Side-chain swaps in a nanobody against a putative UDP-glucose/GDP-mannose dehydrogenase

The target was a putative UDP-glucose/GDP-mannose dehydrogenase from a viral metagenome.

Target sequence: MVYDHLAKAGFNVKMTEDSISLEYAKILDLCWYGINIAFYQELERICEPLLDYPTIREFIESTPTESEGKVSRTVYYGGFIGGHCVVPAFEKLLALHDVPMIKAALESNIKRERELTMNPENLLGLDSV

Starting nanobody, numbered sequentially along the chain: QVQLQESGGGLVQAGGSLRLSCAASGHTSNVRLMGWFRQAPGKEREFVGAILLSDGITSYADSVKDRFTISRDNAKNTVYLEMNNLKPEDTAVYYCAALELPGGGGGPTEKKTYWGQGTQVTVSS

Structure prediction before any mutation:
Amino acid sequence: MVYDHLAKAGFNVKMTEDSISLEYAKILDLCWYGINIAFYQELERICEPLLDYPTIREFIESTPTESEGKVSRTVYYGGFIGGHCVVPAFEKLLALHDVPMIKAALESNIKRERELTMNPENLLGLDSV
Amino acid sequence: QVQLQESGGGLVQAGGSLRLSCAASGHTSNVRLMGWFRQAPGKEREFVGAILLSDGITSYADSVKDRFTISRDNAKNTVYLEMNNLKPEDTAVYYCAALELPGGGGGPTEKKTYWGQGTQVTVSS
């Protein structure tokens, strides 16, 4: 029992006082992940029909290589967020705080779910692009 | 893994009706979209329609719009294709498909599609 071992050695009692911050950190980390996915959902929409999404995405993906690792860029696929963690984290945060960026991300994801029916190639399982 | 079992195909006269069923079994919790395709001899597989399992929103190919209806029974993990006013050109093997999306957009190829074996629909004059 790592916690019990550390406490018996007189280690940091503040671990209890930080528990609220750690719960927020878990929620906020998931929200950050979800915002990035939603950004890529919106980026794909911005590109249709006139802009070349693969070119723009590839440009964004190239940033860490061109900076020799000085600039980090996490790139996401803007698919539907349907797991058990991210959308519930959005909802938990919004129940406690007014966060416009999270509202927008949630709206984008709701739209993405409905967009599943608009492209029959989703059912073919083909990523020919 | 998701398994799909179609049923309800058969021979029907033009102007008639037929209802197909597709029962999904296995790990279905991440199946988001189900739908129907058809393939006539010598032709490419053609989209018929699809239904979003969360809220029942549907989409149809123009050729079947207003004659075909897709519905769902989430308790039974089953979708239906109700075909009305059938025409000889509706003759085909009808395939059920299911789209699984287990994760968010962080994985580049997380979607997976499952197919049934198909059921024959024959519309005679």

Every structure and binding outcome here was predicted by computation, not measured.

Design 1. The swap p.Asp55Tyr gave a predicted loss against the starting nanobody, which remained the incumbent. In the binder's CDR2 loop, Asp55 had formed a salt bridge with target Arg114. Tyrosine is bulky and neutral, so losing that charge pairing was a likely cause, although the variant could not be placed reliably.

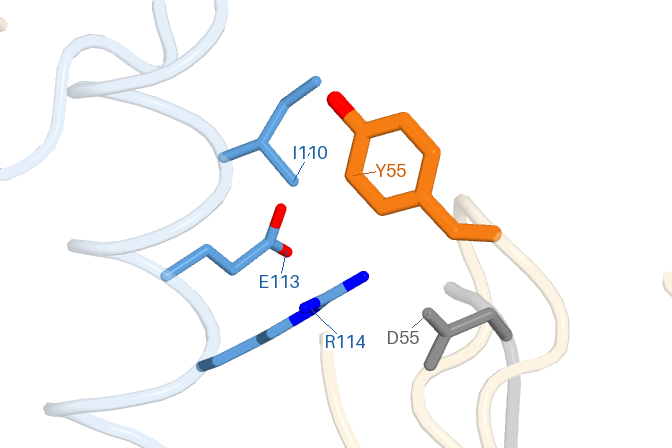
The swap p.Asp55Tyr, with the old side chain gray, the new one orange, and target Ile110, Glu113 and Arg114 blue. These views use one predicted model apiece and draw its polar contacts as dashes; the text follows the consensus of the predictions, so the two can differ.

Design 2. With p.Ile51Asp, predicted binding was essentially unchanged, and the incumbent stayed. Ile51 in CDR2 had only grazed target Thr117, and aspartate found no consistent partner. The binder shifted, trading some contacts for others, which may have balanced out.

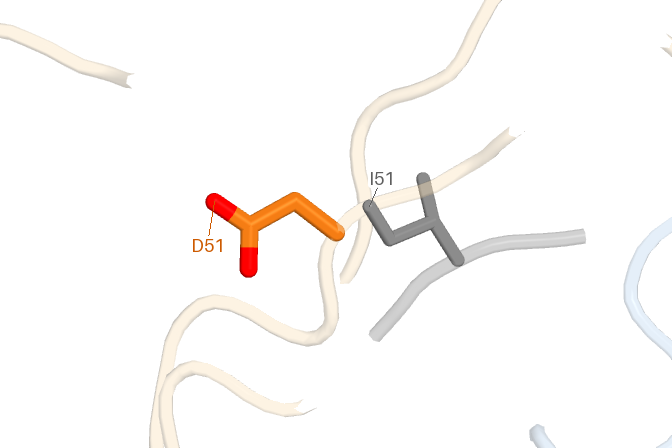
The swap p.Ile51Asp, with no target residue near enough to draw.

Design 3. Combining p.Gly35Thr/p.Ser54Ala/p.Leu101Asn brought a large predicted loss. Binder Gly35 had skimmed target Leu123, Ser54 had hydrogen-bonded to target Glu113, and Leu101 in CDR3 had rested against target Phe80 and Leu116. No dependable pose emerged. Removing a hydroxyl or making a hydrophobic contact polar could each have hurt, but the effects were inseparable.

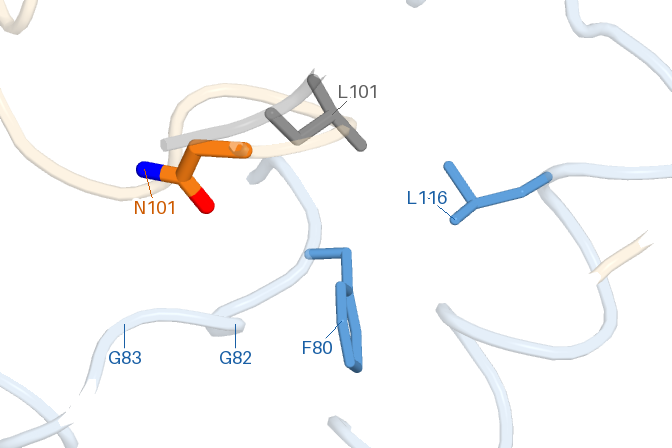
The swap p.Leu101Asn beside target Phe80, Gly82, Gly83 and Leu116.

Design 4. The swap p.Ala50Ser produced a predicted gain, making this design the incumbent. Ala50 in CDR2 had brushed target Leu123, and serine lightly reached target Pro120 as well. Elsewhere, binder Gly105 and Gly106 gained backbone hydrogen bonds to target Gly79 and Tyr77, respectively. Since the new hydroxyl made no hydrogen bond to the target, its benefit was probably indirect.

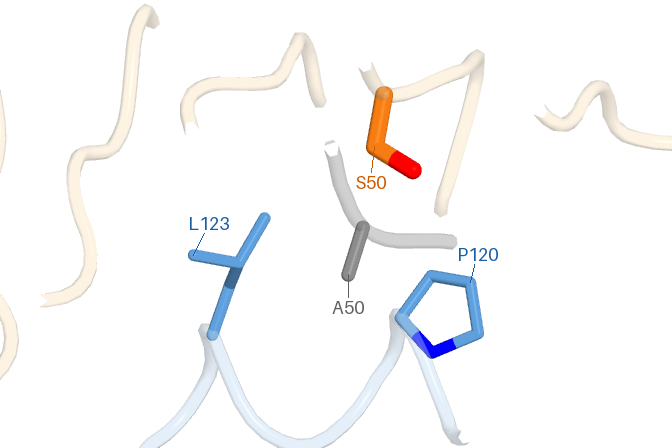
The swap p.Ala50Ser beside target Pro120 and Leu123.

Design 5. For p.Gly35Met/p.Leu101Tyr/p.Gly105Phe, the result was a large predicted loss. Binder Gly35 had lain near target Leu123, Leu101 against target Phe80 and Leu116, and Gly105 had shared backbone hydrogen bonds with target Gly79 and Phe80. Every swap added bulk, suggesting crowding, but there was no reliable structure to confirm it.

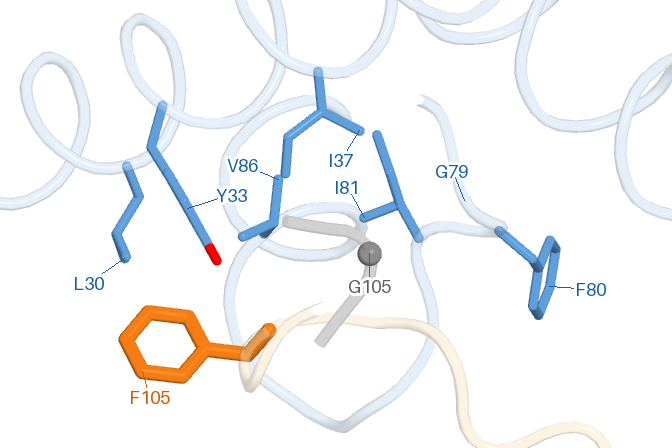
The swap p.Gly105Phe, overlaid on the earlier pose, near target Tyr33, Gly79, Phe80 and Ile81.

Design 6. The set p.Leu52Lys/p.Leu101Lys/p.Pro108Met led to a large predicted loss. Binder Leu52 had leaned on target Glu113 and Thr117, Leu101 on target Phe80 and Leu116, and Pro108 on target Tyr77. The new arrangement was uncertain. Burying charged lysines in place of leucines may have been costly, even with a glutamate nearby.

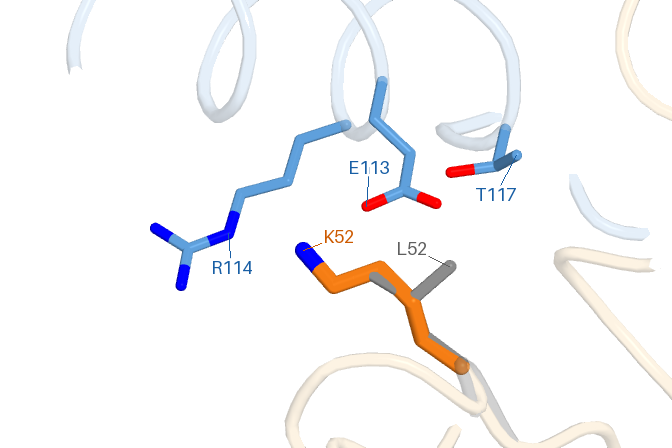
The swap p.Leu52Lys, overlaid on the earlier pose, near target Glu113, Arg114 and Thr117.

Design 7. After p.Gly35Lys/p.Gly103Glu/p.Pro108Met came a large predicted loss. Binder Gly35 had made glancing contact with target Leu123, and Gly103 with target Gly82 and Gly83, while Pro108 had sat against target Tyr77. Long, charged side chains perhaps did not fit where glycines had been, though without a trustworthy pose the cause stayed open.

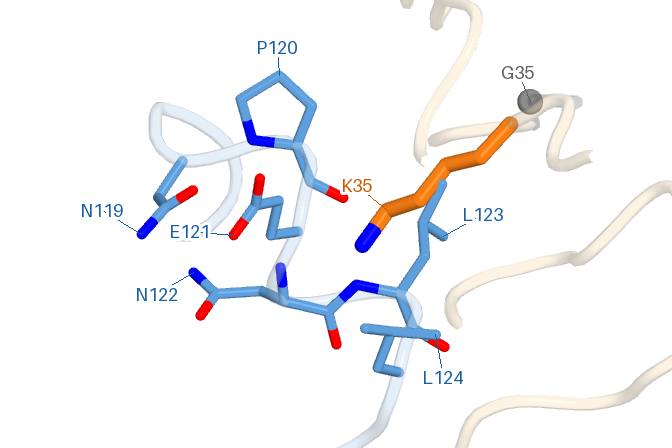
The swap p.Gly35Lys, overlaid on the earlier pose, near target Pro120, Leu123 and Leu124.

Design 8. Together, p.Gly103Thr/p.Pro108Arg/p.Thr113Asn yielded a large predicted gain, and these CDR3 swaps joined Ser50 in the incumbent. Binder position 103 moved its light contacts from target Gly82 and Gly83 to Tyr77, Gly79 and Phe80. Arg108, like the proline, lay against target Tyr77. Asn113 lost threonine's packing against target Leu123 but kept the hydrogen bond to that residue's backbone, and its own backbone bonded to target Ser128. The binder also shifted: its Asn30 gained hydrogen bonds to the backbone of target Phe80 and Gly82, and its Leu101 reached target Glu113, while some other contacts lapsed. The new seating may explain the gain, but no single swap could be credited.

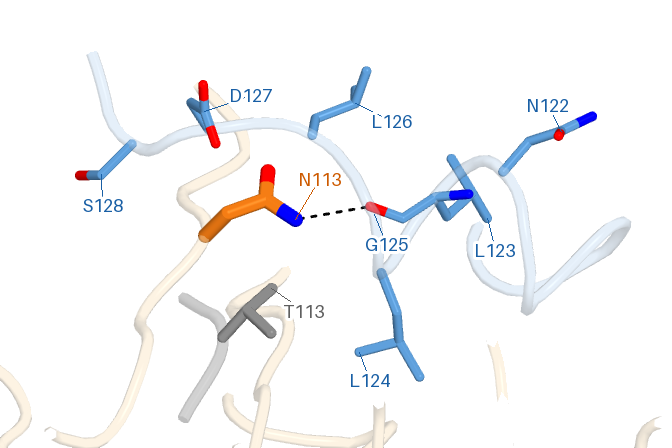
The swap p.Thr113Asn beside the target stretch from Asn122 to Ser128.

Design 9. Introducing p.Leu101Phe/p.Gly105Glu/p.Arg108Ser caused a large predicted loss. Binder Leu101 had nestled among target Phe80, Glu113, Leu116 and Thr117, while Gly105 and Arg108 had held target Tyr77 by backbone hydrogen bonding and packing, respectively. The variant could not be positioned with confidence, possibly because both CDR3 footholds were disturbed at once.

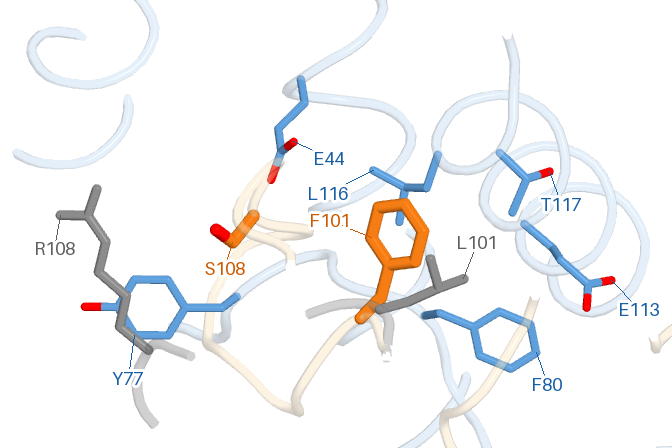
The swaps p.Leu101Phe/p.Arg108Ser, overlaid on the earlier pose, near target Tyr77, Phe80, Glu113 and Leu116.

Design 10. On its own, p.Gly105Ser gave a predicted loss. Serine merely brushed target Tyr33, and the backbone bond with target Tyr77 passed from binder Gly105 to Gly106. Binder Asn30 exchanged its bonds to target Phe80 and Gly82 for bonding to Gly83. Glycine's conformational freedom may have allowed a loop shape that other residues disfavored.

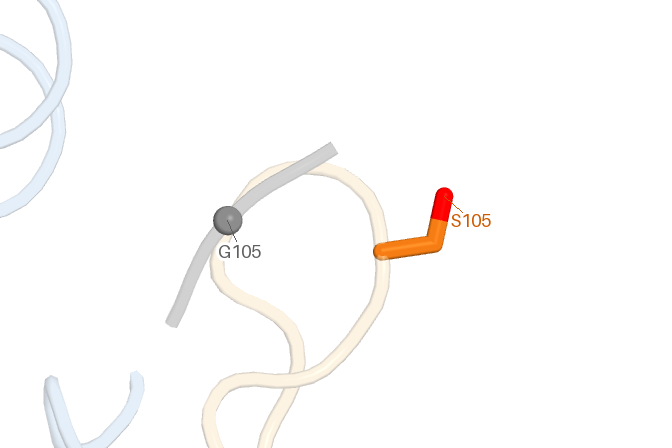
The swap p.Gly105Ser, with the old binder overlaid on the new pose and no target residue near enough to draw.

Design 11. The swap p.Gly107Ile ended in a predicted loss. Both residues made only marginal contact with target Tyr77, so the added hydrophobic bulk in CDR3 bought little. Binder Lys111 gained packing against target Leu123, but binder Asn30 lost its bonds to target Phe80 and Gly82, suggesting a cost transmitted to CDR1.

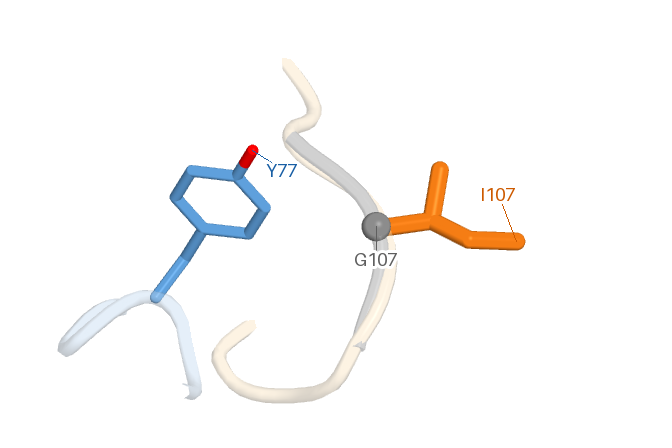
The swap p.Gly107Ile beside target Tyr77.

Design 12. With p.Asn113Leu, predicted binding held about level, and the incumbent kept asparagine. Leucine replaced the hydrogen bonds to target Leu123 and Ser128 with packing against Leu123, while nearby framework contacts rearranged. Hydrophobic contact apparently compensated for polar contact here.

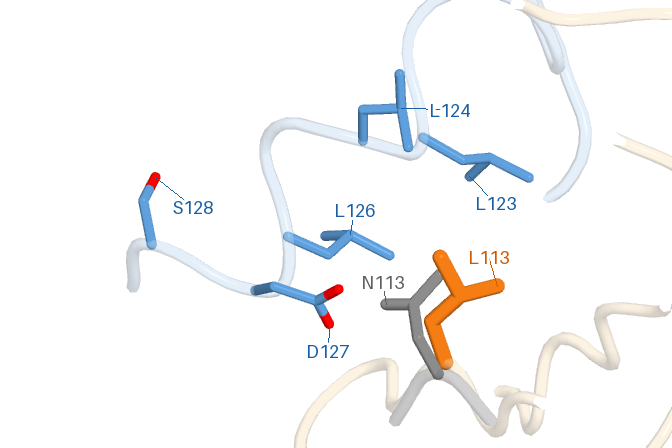
The swap p.Asn113Leu beside target Leu123, Leu124, Asp127 and Ser128.

Design 13. The combination p.Leu33Val/p.Arg108Lys/p.Asn113Asp registered a predicted loss. In CDR1, Val33 met target Thr117, whereas leucine had covered target Pro120 and Leu124. Lys108 preserved the contact with target Tyr77. Asp113 bonded to the backbone of target Gly125 instead of Leu123, and sat near the likewise negative target Asp127. Repulsion may have contributed, as may the loss of binder Asn30's bonds to target Phe80 and Gly82.

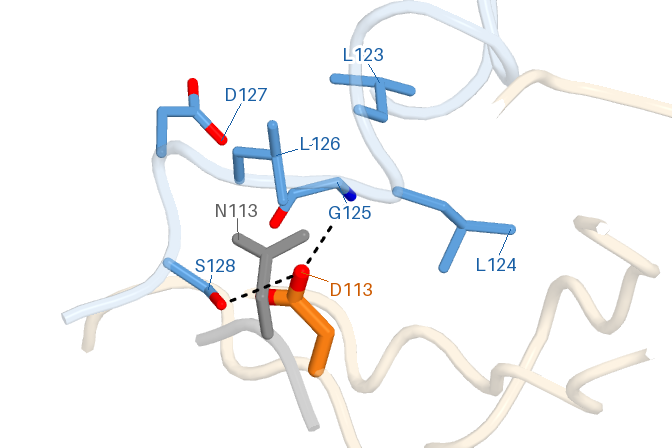
The swap p.Asn113Asp beside target Leu123, Gly125, Asp127 and Ser128.

Design 14. Making p.Ser50Asp incurred a large predicted loss. Serine had lightly touched target Pro120 and Leu124; aspartate just reached target Leu123. The binder moved, gaining CDR3 hydrogen bonds but losing those from its Asn30 to target Phe80 and Gly82. A carboxylate was probably ill suited to this nonpolar patch.

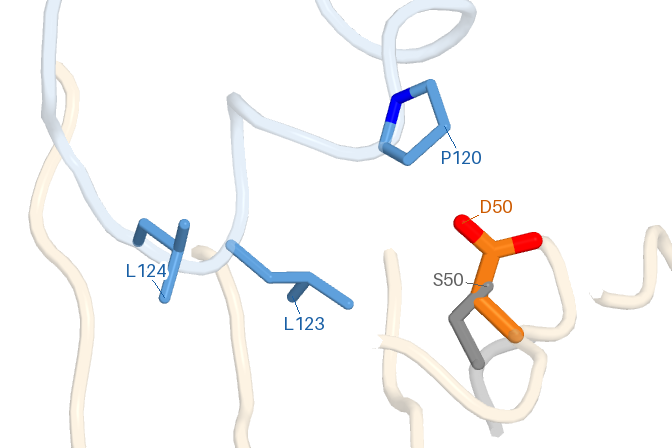
The swap p.Ser50Asp beside target Pro120, Leu123 and Leu124.

Design 15. For p.Leu33Asp/p.Ser50Val/p.Ser54Val, the predicted loss was large. Binder Leu33 and, more loosely, Ser50 had faced target Pro120 and Leu124, while Ser54 had hydrogen-bonded to target Glu113. No credible pose was found. Putting charge against a hydrophobic surface and removing hydroxyls were both plausible causes.

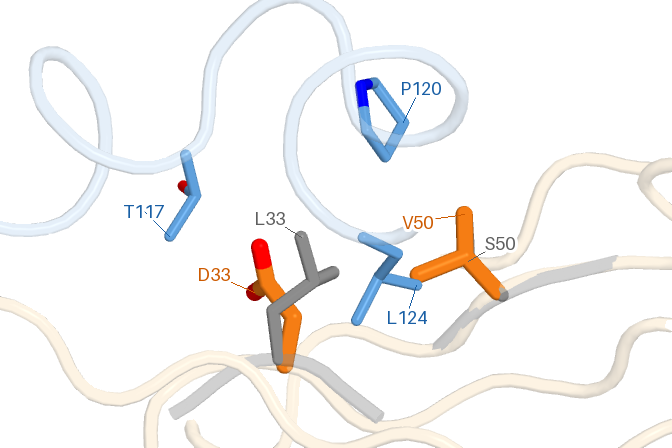
The swaps p.Leu33Asp/p.Ser50Val, overlaid on the earlier pose, near target Thr117, Pro120 and Leu124.

The best overall was design 8, carrying p.Ala50Ser/p.Gly103Thr/p.Pro108Arg/p.Thr113Asn. It showed a large predicted gain over the start, with an interface modelled at moderate confidence.

Final sequence: QVQLQESGGGLVQAGGSLRLSCAASGHTSNVRLMGWFRQAPGKEREFVGSILLSDGITSYADSVKDRFTISRDNAKNTVYLEMNNLKPEDTAVYYCAALELPTGGGGRTEKKNYWGQGTQVTVSS

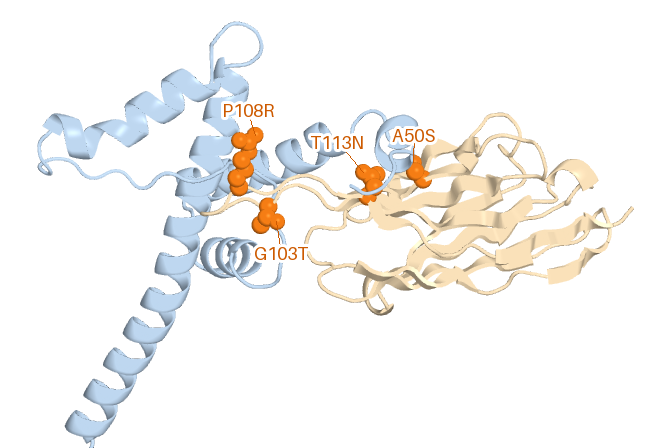
The final complex, with the target pale blue, the binder pale orange and the side chains that differ from the start as orange spheres.

The predictions favored a binder that covered the target's helical surface with hydrophobic side chains: Leu33 on target Pro120 and Leu124, Leu52 on target Glu113 and Thr117, and Leu101 between target Phe80 and Leu116. These leucines were only replaced alongside other residues, so their individual importance remained an inference. Polar partners complemented them, with binder Arg32 and Ser54 engaging target Glu113, and aspartate was preferred to tyrosine at binder position 55.

Along the target loop from Tyr77 to Gly82, the models favored hydrogen bonds to the backbone from binder Asn30, Pro102, Gly104 and Gly105, with Thr103 alongside and Arg108 against target Tyr77. Binder position 50 did best with small, neutral serine, while position 113 accepted asparagine or leucine. The predictions argued against replacing binder Gly105 or Gly107 and against negative charge at position 50. Less certainly, they also disfavored enlarging binder Gly35 or placing an acidic side chain at binder position 33 or 113.